# Reshaping an antibody Fv against Arabidopsis (6-4) DNA photolyase

Target, the photolyase/cryptochrome alpha/beta domain of *Arabidopsis thaliana* (6-4) DNA photolyase: SGSLIWFRKGLRVHDNPALEYASKGSEFMYPVFVIDPHYMESDPSAFSPGSSRAGVNRIRFLLESLKDLDSSLKKLGSRLLVFKGEPGEVLVRCLQEWKVKRLCFEYDTDPYYQALDVKVKDYASSTGVEVFSPVSHTL

Starting Fv: VH: EVQLVESGAEVKKPGSSVKVSCKASGYTFTSYFMHWVRQAPGQGLEWMGGIIPVDGNTYYAQKFQGRVTITADESTSTAYMELSSLRSEDTAVYYCARVPPGGNFPFDVWGQGTTVTVSS VL: QSALTQPASVSGSLGQSVTISCTGTSSNKFIIQYFSWYQQHPGKAPNLMIYEDDRSSGVSNRFSGSKSGNTASLTISGLQAEDEADYYCSSPESILRFVFGGGTKLTVL

The two are predicted to dock like this:
């Protein structure tokens, strides 16, 4: 049996209740991050070149953070799986293909993630996948 | 010493089936994933599918979906690959290969290969 | 396409270095792509040599792996006759689903 741990904002292995639950409750763990090009480009920079430059720095910082997370996961015997696409669709596909029993992710009040959480929770409920979405401080 | 030992060579007629075994030793069988890779004469490596022995979940390449069945027997530490409706293009060496848990790790230990020849 | 492209052959002289490339296509689905390299002598099973930049147990430090963008490279320094073999790269297409490159024949002159 396996767990999918969906990283969103808490890109670290320490002080991460969702990761702890996934790693202790399963024989196998699949760490996932999804880059949504639309969300990453939801910067209002459509009207400002300076905002576009700030967006590039934000993307560069994210990629560096993902590489650091992958290095930390490697020390735990795992690797980070980074996808590009619409996160709801990606997560549902992963749940279908990987046949995991558990989906873990940190609770987030961001409306963007709240909408995604509904979609993935609906699918998980319909297929008997346990969801563990604890509240934690990602910063 | 970690080892994967496959069953002996097979000669088969078109339309029949073949079942290749892969006996694992030197490690905890259920702690790793087992995959099957084939190689036709003079050609490259082709991934066929795999299994997670502890829960029996299987994953098949689309090309082989419906013709391949991969199973595992924890009590004998043995994985099996059965390919049905054999054709001459299925003539190949069939390898089992172990993958560490966690999804996208490499094939770290290979069996010696089983030659399957399909001819009339 | 998620195919991996390798040159059909490469050659190098004894004692020199050679680099074998492996280029993924349609890598937009995977931002971080993981590559592994396998050596296969005639009549033998493939052997894992490199996973990313980590050498498999027992593999000489003459073998190293690197990547830039969607291209992975296997570099073999101090070429020896025994290095003459076929080399394959592999990368996940999805979790527990893999693809291999077409293979590269290394000739040691």
């Amino acid at each position: 049996s396996g767990s999918l741990i969906w990283f969103r904002k808490g890109l670290r292995v320490h002080d991460n209740p969702a990761l702890e639950y996934a790693s202790k409750g399963s024989e196998f763990m699949y760490p996932v991050f999804v880059i949504d090009p639309h969300y990453m480009e939801s910067d209002p920079s459509a009207f400002s070149p300076g905002s576009s430059r700030a967006g590039v720095n934000r993307i560069r910082f994210l990629l560096e953070s993902l590489k650091d997370l992958d290095s930390s996961l490697k020390k735990l015997g795992s690797r980070l799986l980074v996808f590009k696409g619409e996160p709801g669709e990606v997560l549902v596909r992963c749940l279908q293909e990987w046949k995991v029993k558990r989906l873990c992710f940190e609770y987030d009040t961001d409306p963007y993630y709240q909408a995604l959480d509904v979609k993935v929770k609906d699918y998980a409920s319909s297929t008997g996948v346990e969801v563990f979405s604890p509240v934690s401080h990602t910063l | 010493e970690v080892q994967l030992v496959e069953s002996g060579a097979e000669v088969k007629k078109p339309g029949s089936s073949v079942k290749v075994s892969c006996k694992a030793s030197g490690y905890t069988f259920t702690s790793y994933f087992m995959h099957w890779v084939r190689q036709a004469p003079g050609q490259g490596l082709e991934w066929m599918g795999g299994i997670i022995p502890v829960d029996g979940n299987t994953y098949y390449a689309q090309k082989f979906q419906g013709r391949v069945t991969i199973t595992a027997d924890e009590s004998t530490s043995t994985a099996y690959m059965e390919l049905s409706s054999l054709r001459s293009e299925d003539t190949a060496v069939y390898y089992c290969a172990r993958v560490p848990p966690g999804g996208n790790f490499p094939f770290d230990v290979w069996g010696q290969g089983t030659t399957v020849t399909v001819s009339s | 396409q998620s195919a991996l492209t390798q040159p059909a052959s490469v050659s190098g002289s004894l004692g020199q270095s050679v680099t074998i490339s492996c280029t993924g296509t349609s890598s937009n689905k995977f931002i971080i792509q993981y590559f592994s390299w396998y050596q296969q002598h005639p009549g033998k099973a493939p052997n894992l040599m490199i996973y990313e930049d980590d050498r498999s147990s027992g593999v000489s430090n003459r073998f190293s792996g690197s990547k830039s963008g969607n291209t992975a490279s296997l570099t073999i320094s101090g070429l020896q006759a025994e290095d003459e073999a076929d080399y394959y790269c592999s990368s996940p297409e999805s979790i527990l689903r893999f693809v291999f490159g077409g293979g590269t024949k290394l000739t040691v002159l």

Binder residues carry HC (heavy chain) or LC (light chain), and all others belong to the target. Numbering is sequential along each chain, without an antibody numbering scheme.

The site combines strand residues, including F28, Y30 and L81 through K84, with nearby loops and helices. At the start, HC F33, HC I52, HC V54 and HC P101 gather around target F28. CDR-L1 lies along target V82 to K84, making backbone hydrogen bonds, while LC I95 touches target W98 and LC D54 forms a salt bridge with target K74.

Every structure and outcome here is computed, and none is measured. Each candidate is built from the best design so far, called the template, and compared with it.

## Heavy-chain loop margins

Does HC P106S sacrifice binding strength? No, predicted strength improves slightly, and this candidate becomes the template.

Neither proline nor serine at this CDR-H3 position keeps a contact with the target, but the pose shifts. HC G102 gains a backbone hydrogen bond with target R79, HC F105 moves from target S78 and R79 to L81, and LC F30 reaches target R93. Removing proline's backbone constraint may let the loop settle differently.

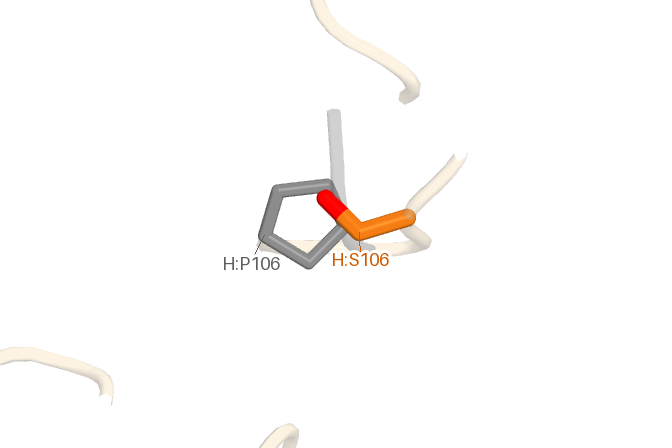
HC P106S, with no target residue near enough to draw; close-ups show old side chains in gray, new ones in orange and target residues in blue. Each close-up shows one of several predicted models, with close polar atoms joined by dashes; a bond that most other predictions lack is treated as absent in the text.

Is the HC T30M variant going to bind the target worse? No, it is predicted to bind about equally, so the template stays.

The CDR-H1 threonine only grazes target F28, and methionine finds no lasting partner. Elsewhere, a hydrogen bond to target G77 appears as the backbone bond to R79 disappears. A longer hydrophobic side chain seems to offer little at this margin.

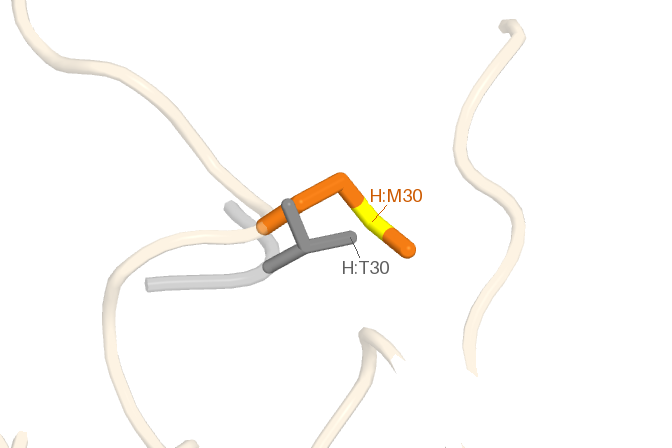
HC T30M, with no target residue near enough to draw.

## Light-chain flanks

Would LC I32K, LC Y51Q, LC D54Y and LC S94H together be a step backward for this binder? Yes, predicted binding worsens greatly, and the candidate is dropped.

In the template, LC I32 rests against target V82, F83 and K84, LC D54 forms salt bridges with K74 and R79, LC S94 hydrogen-bonds to E97, and LC Y51 skims R79. The candidate cannot be placed reliably, so its contacts are unknown. Removing the acid and charging a hydrophobic contact are plausible costs, though neither is isolated.

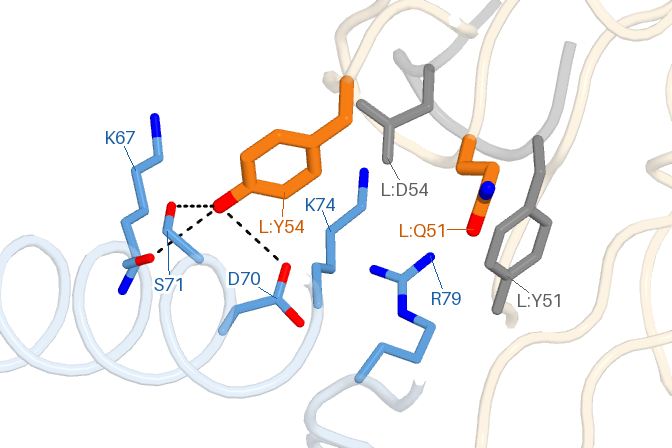
LC D54Y and LC Y51Q with target K67, D70, S71, K74 and R79.

Can LC L96F be regarded as beneficial for engagement of the target? No, it is predicted to be inconsequential, and the template is unchanged.

Leucine and phenylalanine both lie against target W98 from CDR-L3. Nearby, LC F30 trades target R93 for W98. In this pose, the aromatic ring apparently does much the same job as leucine.

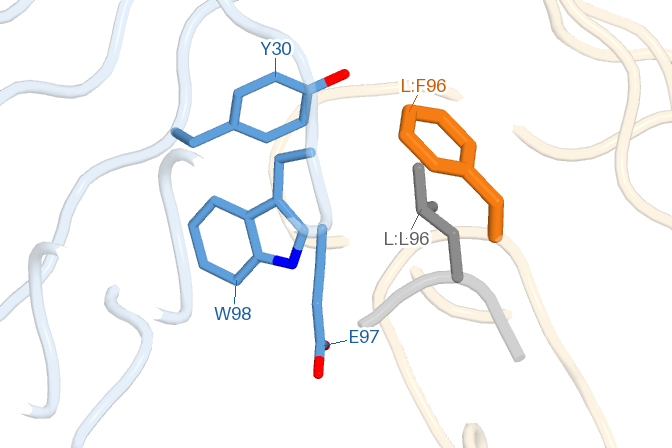
LC L96F with target Y30, E97 and W98.

## Around target F28 and Y30

Does combining HC G103Y, LC I31D and LC L96W sacrifice binding strength? Yes, predicted strength is sacrificed, and the substitutions are discarded.

Each new side chain finds a partner. HC Y103 contacts target Y30, R79 and L81 and hydrogen-bonds to the M29 backbone, where glycine hardly touched the surface. LC D31 forms a salt bridge with target K84, whereas the template's isoleucine has no stable contact. LC W96 leaves target W98 for Y30.

However, the pose shifts, HC P101 loses target F28, and HC G102 loses its backbone bond with R79. Like charges also approach, with HC D55 near target E27 and LC K29 near R93. These costs may outweigh the local gains.

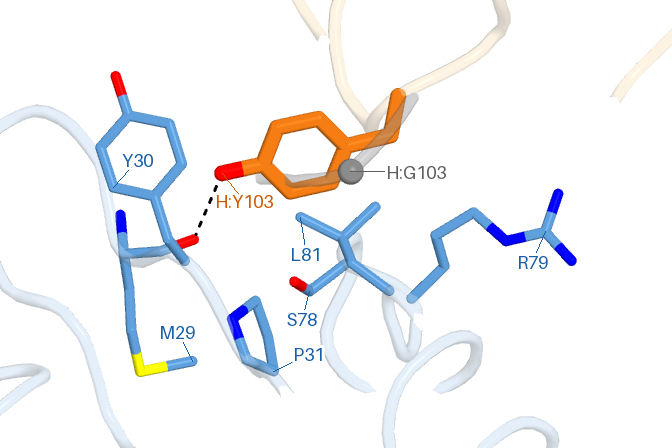
HC G103Y with target M29, Y30, R79, L81 and their neighbors.

Is the HC Y32I variant going to bind the target worse? Yes, it is predicted to bind worse, so tyrosine stays.

Neither residue holds a direct contact, yet HC F33, HC I52 and HC V54 all lose target F28, and HC F33 turns to Y30. The tyrosine probably supports the arrangement of its neighbors around F28.

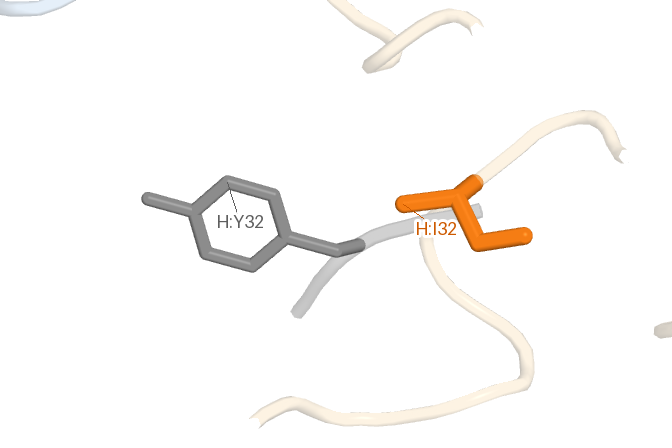
HC Y32I, with no target residue close enough to appear.

## CDR-L1 and the heavy-chain loops

Would HC F33M, HC F105L and LC F30E be a step backward? No, the prediction is more like standing still, and the template remains.

HC M33 keeps target F28 and HC L105 keeps L81, suggesting that nonaromatic hydrophobic groups can serve there. LC F30 touches target V90 and R93. Its glutamate replacement gains a salt bridge with R93 and a backbone bond with K84, but sits near the acidic E89. Attraction and repulsion may roughly cancel.

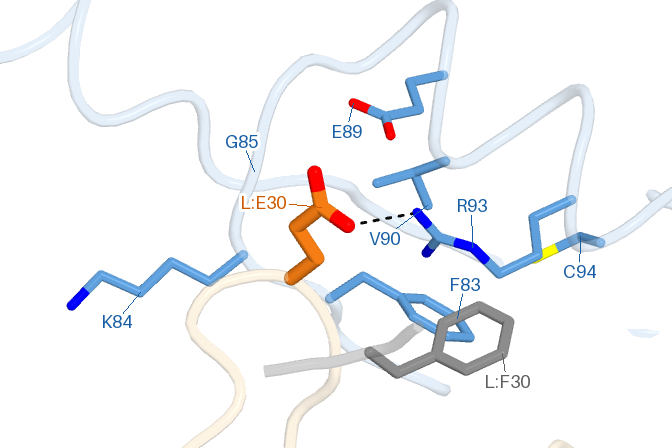
LC F30E with target residues including K84, E89, V90 and R93.

Can HC G102S, HC N104Q, LC K29F and LC L96F together be regarded as beneficial for engagement? Yes, they are predicted to be beneficial, and all four enter the template.

LC K29 has no persistent contact, whereas phenylalanine nestles against target F83, R93 and W98. An uncharged ring suits this aromatic patch and avoids placing a positive charge beside arginine. LC F96 touches target Y30 as well as W98.

As the pose shifts, HC S102 loses glycine's hydrogen bonds, and HC Q104 loses asparagine's faint contacts. Meanwhile, the HC G103 backbone bonds to target R79, and the LC I31 backbone to V82. LC K29F is a tempting explanation, since LC L96F alone changed little, but the gain belongs to the set.

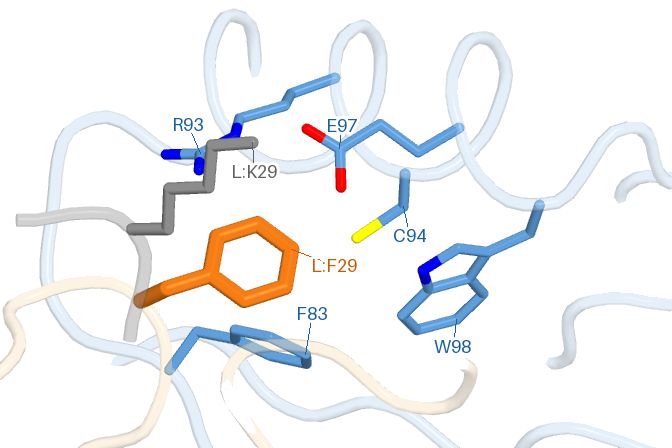
LC K29F with target F83, R93, C94, E97 and W98, the old binder overlaid on the new pose.

Does the combination HC D55L, HC G103K, LC F29D and LC F96V sacrifice binding strength? Yes, predicted strength falls sharply, and the template is retained.

No dependable pose emerges. The substitutions remove both light-chain rings that touch target W98, putting an acid at one position and a small valine at the other. They also remove the HC D55 side chain that bonds to the target S1 backbone, and introduce lysine where glycine meets R79. Lost packing and charge repulsion could both contribute.

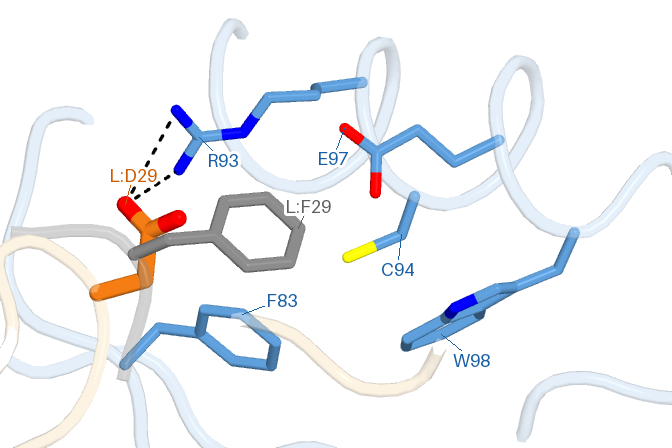
LC F29D with target F83, R93, C94, E97 and W98.

Is the variant with HC G103F, LC F29P, LC I31L and LC F96L going to bind worse? Yes, it is expected to bind worse and is set aside.

HC F103 keeps its backbone bond to target R79 and adds contacts with Y30 and L81. LC L31 preserves the V82 and K84 contacts and reaches I35. LC P29 keeps F83 and R93 and gains a backbone bond with K84, but loses W98. LC L96 disengages, and LC Y34 loses its bond to target L80. Thinner coverage of the aromatic patch may matter in this pose, although leucine served equally well at LC 96 in the earlier one.

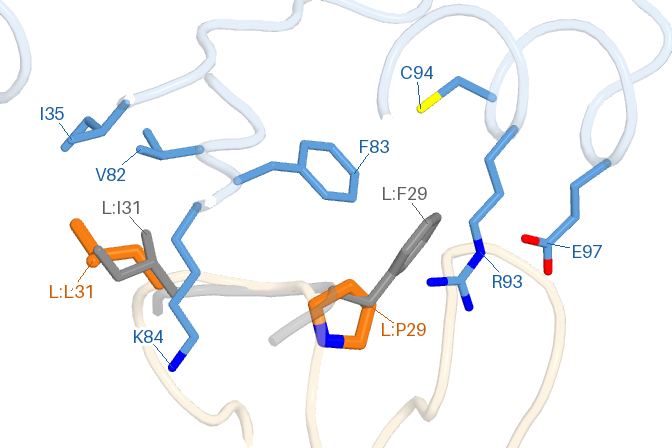
LC F29P and LC I31L with target residues including I35, V82, F83, K84 and R93.

## Around target R79 to K84

Would HC F33Y, HC D55H, HC G103Q and LC Y34E be a step backward? Yes, modelled binding worsens severely, and none is kept.

In the template, HC F33 touches target F28, HC D55 bonds to S1, and HC G103 bonds to R79. LC Y34 lies against R79 while hydrogen-bonding to the L80 backbone. Glutamate would struggle to replace tyrosine as a hydrogen-bond donor, but without a trustworthy pose the cause stays unresolved.

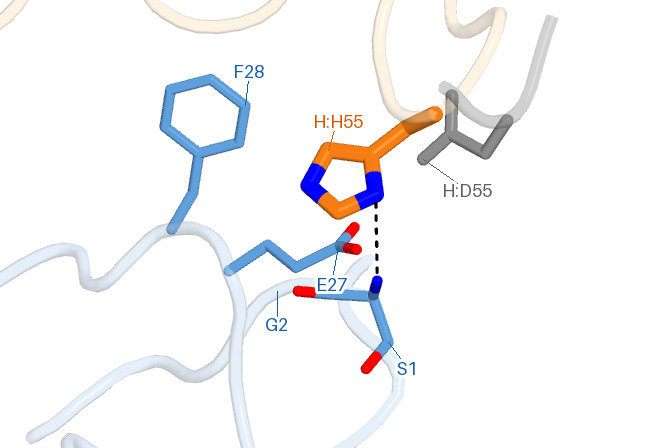
HC D55H with target S1, G2, E27 and F28.

Can HC S102R, LC N28D, LC F30I and LC Y34W be regarded as beneficial? No, together they are predicted to be highly detrimental, and the template stands.

This candidate also lacks a reliable pose. HC S102 brushes target G77 to R79, so arginine there could bring crowding and repulsion. LC F30I removes a ring from target L81 and F83, and LC Y34W removes the hydroxyl near L80. LC N28 only grazes target K84. No single substitution can be blamed.

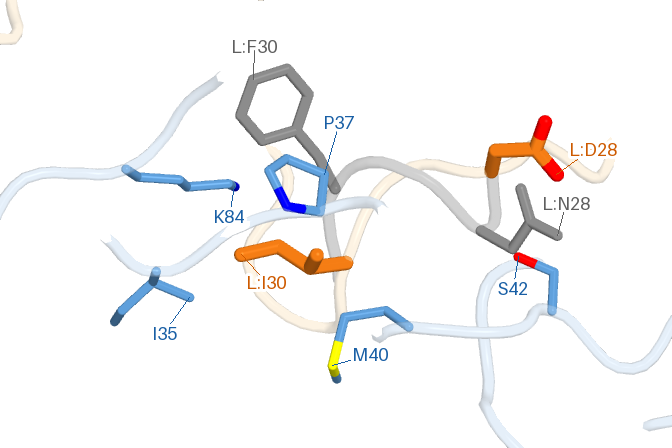
LC F30I and LC N28D with target I35, P37, M40, S42 and K84, the old binder overlaid on the new pose.

Does combining LC N28D, LC E93D and LC I95P sacrifice binding strength? No, predicted strength improves slightly, and all three join the template.

LC P95 keeps isoleucine's contacts with target Y30 and W98 and adds L81, suggesting that its compact ring fits this hydrophobic surface. LC D28 still only grazes target K84, and neither acid at LC 93 engages the target. HC S102 and LC F29 gain hydrogen bonds to the backbones of target G77 and K84, respectively, while HC G103 loses its bond to R79. The small shared gain may be partly indirect.

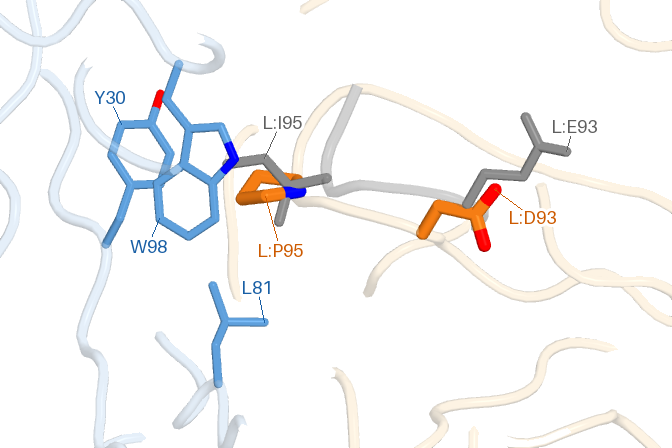
LC I95P and LC E93D with target Y30, L81 and W98.

Is the variant with HC S102G, HC F105T, LC Y34R and LC P95I going to bind worse? No, it is predicted to bind about equally, so the template is kept.

LC R34 preserves tyrosine's contacts with target R79 and L80 and adds a salt bridge with D70, although its charge sits near R79. HC T105 gives up phenylalanine's contacts with R79 and L81. HC G102 bonds to S78 and R79 instead of G77, and LC I95 touches the same residues as proline. Gains and losses appear to balance.

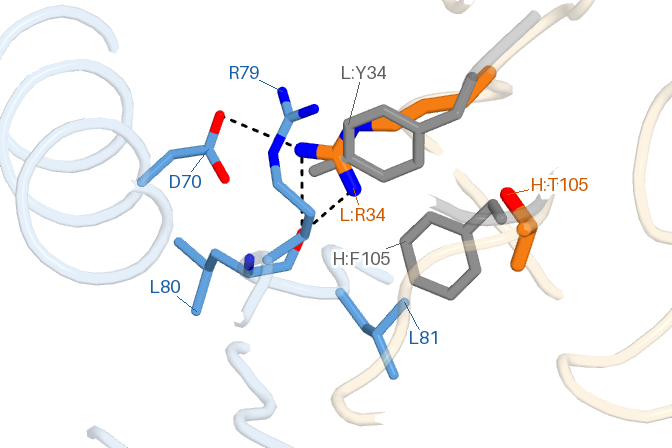
LC Y34R and HC F105T with target D70, R79, L80 and L81.

## The whole interface

The best design carries HC G102S, HC N104Q and HC P106S, with LC N28D, LC K29F, LC E93D, LC I95P and LC L96F. It is predicted to bind far better than the start, with moderate confidence in the modelled interface.

Final Fv: VH: EVQLVESGAEVKKPGSSVKVSCKASGYTFTSYFMHWVRQAPGQGLEWMGGIIPVDGNTYYAQKFQGRVTITADESTSTAYMELSSLRSEDTAVYYCARVPPSGQFSFDVWGQGTTVTVSS VL: QSALTQPASVSGSLGQSVTISCTGTSSDFFIIQYFSWYQQHPGKAPNLMIYEDDRSSGVSNRFSGSKSGNTASLTISGLQAEDEADYYCSSPDSPFRFVFGGGTKLTVL

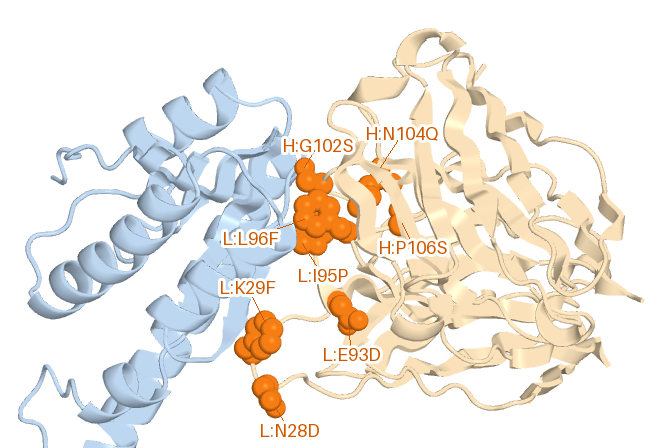
The final complex, with the target pale blue, the binder pale orange and side chains that differ from the start as orange spheres.

The predictions favor hydrophobic coverage of target Y30, L81, F83 and W98, supplied here by phenylalanines at LC 29, LC 30 and LC 96 and proline at LC 95. They also favor a hydrophobic cluster around target F28, formed by HC F33, HC I52, HC V54 and HC P101 and apparently supported by HC Y32.

The favored polar contacts are CDR-L1 backbone bonds to target V82 and K84, an acid at LC 54 facing K74, and a donor at LC 34, tyrosine or arginine, reaching the L80 backbone.

The predictions argue against enlarging HC G103, stripping the rings from LC 29 and LC 96 together, or charging LC I31 and LC I32, though these cautions all come from combined substitutions. They also caution against judging a side chain only by its own contacts, because a substitution can disturb the interface elsewhere.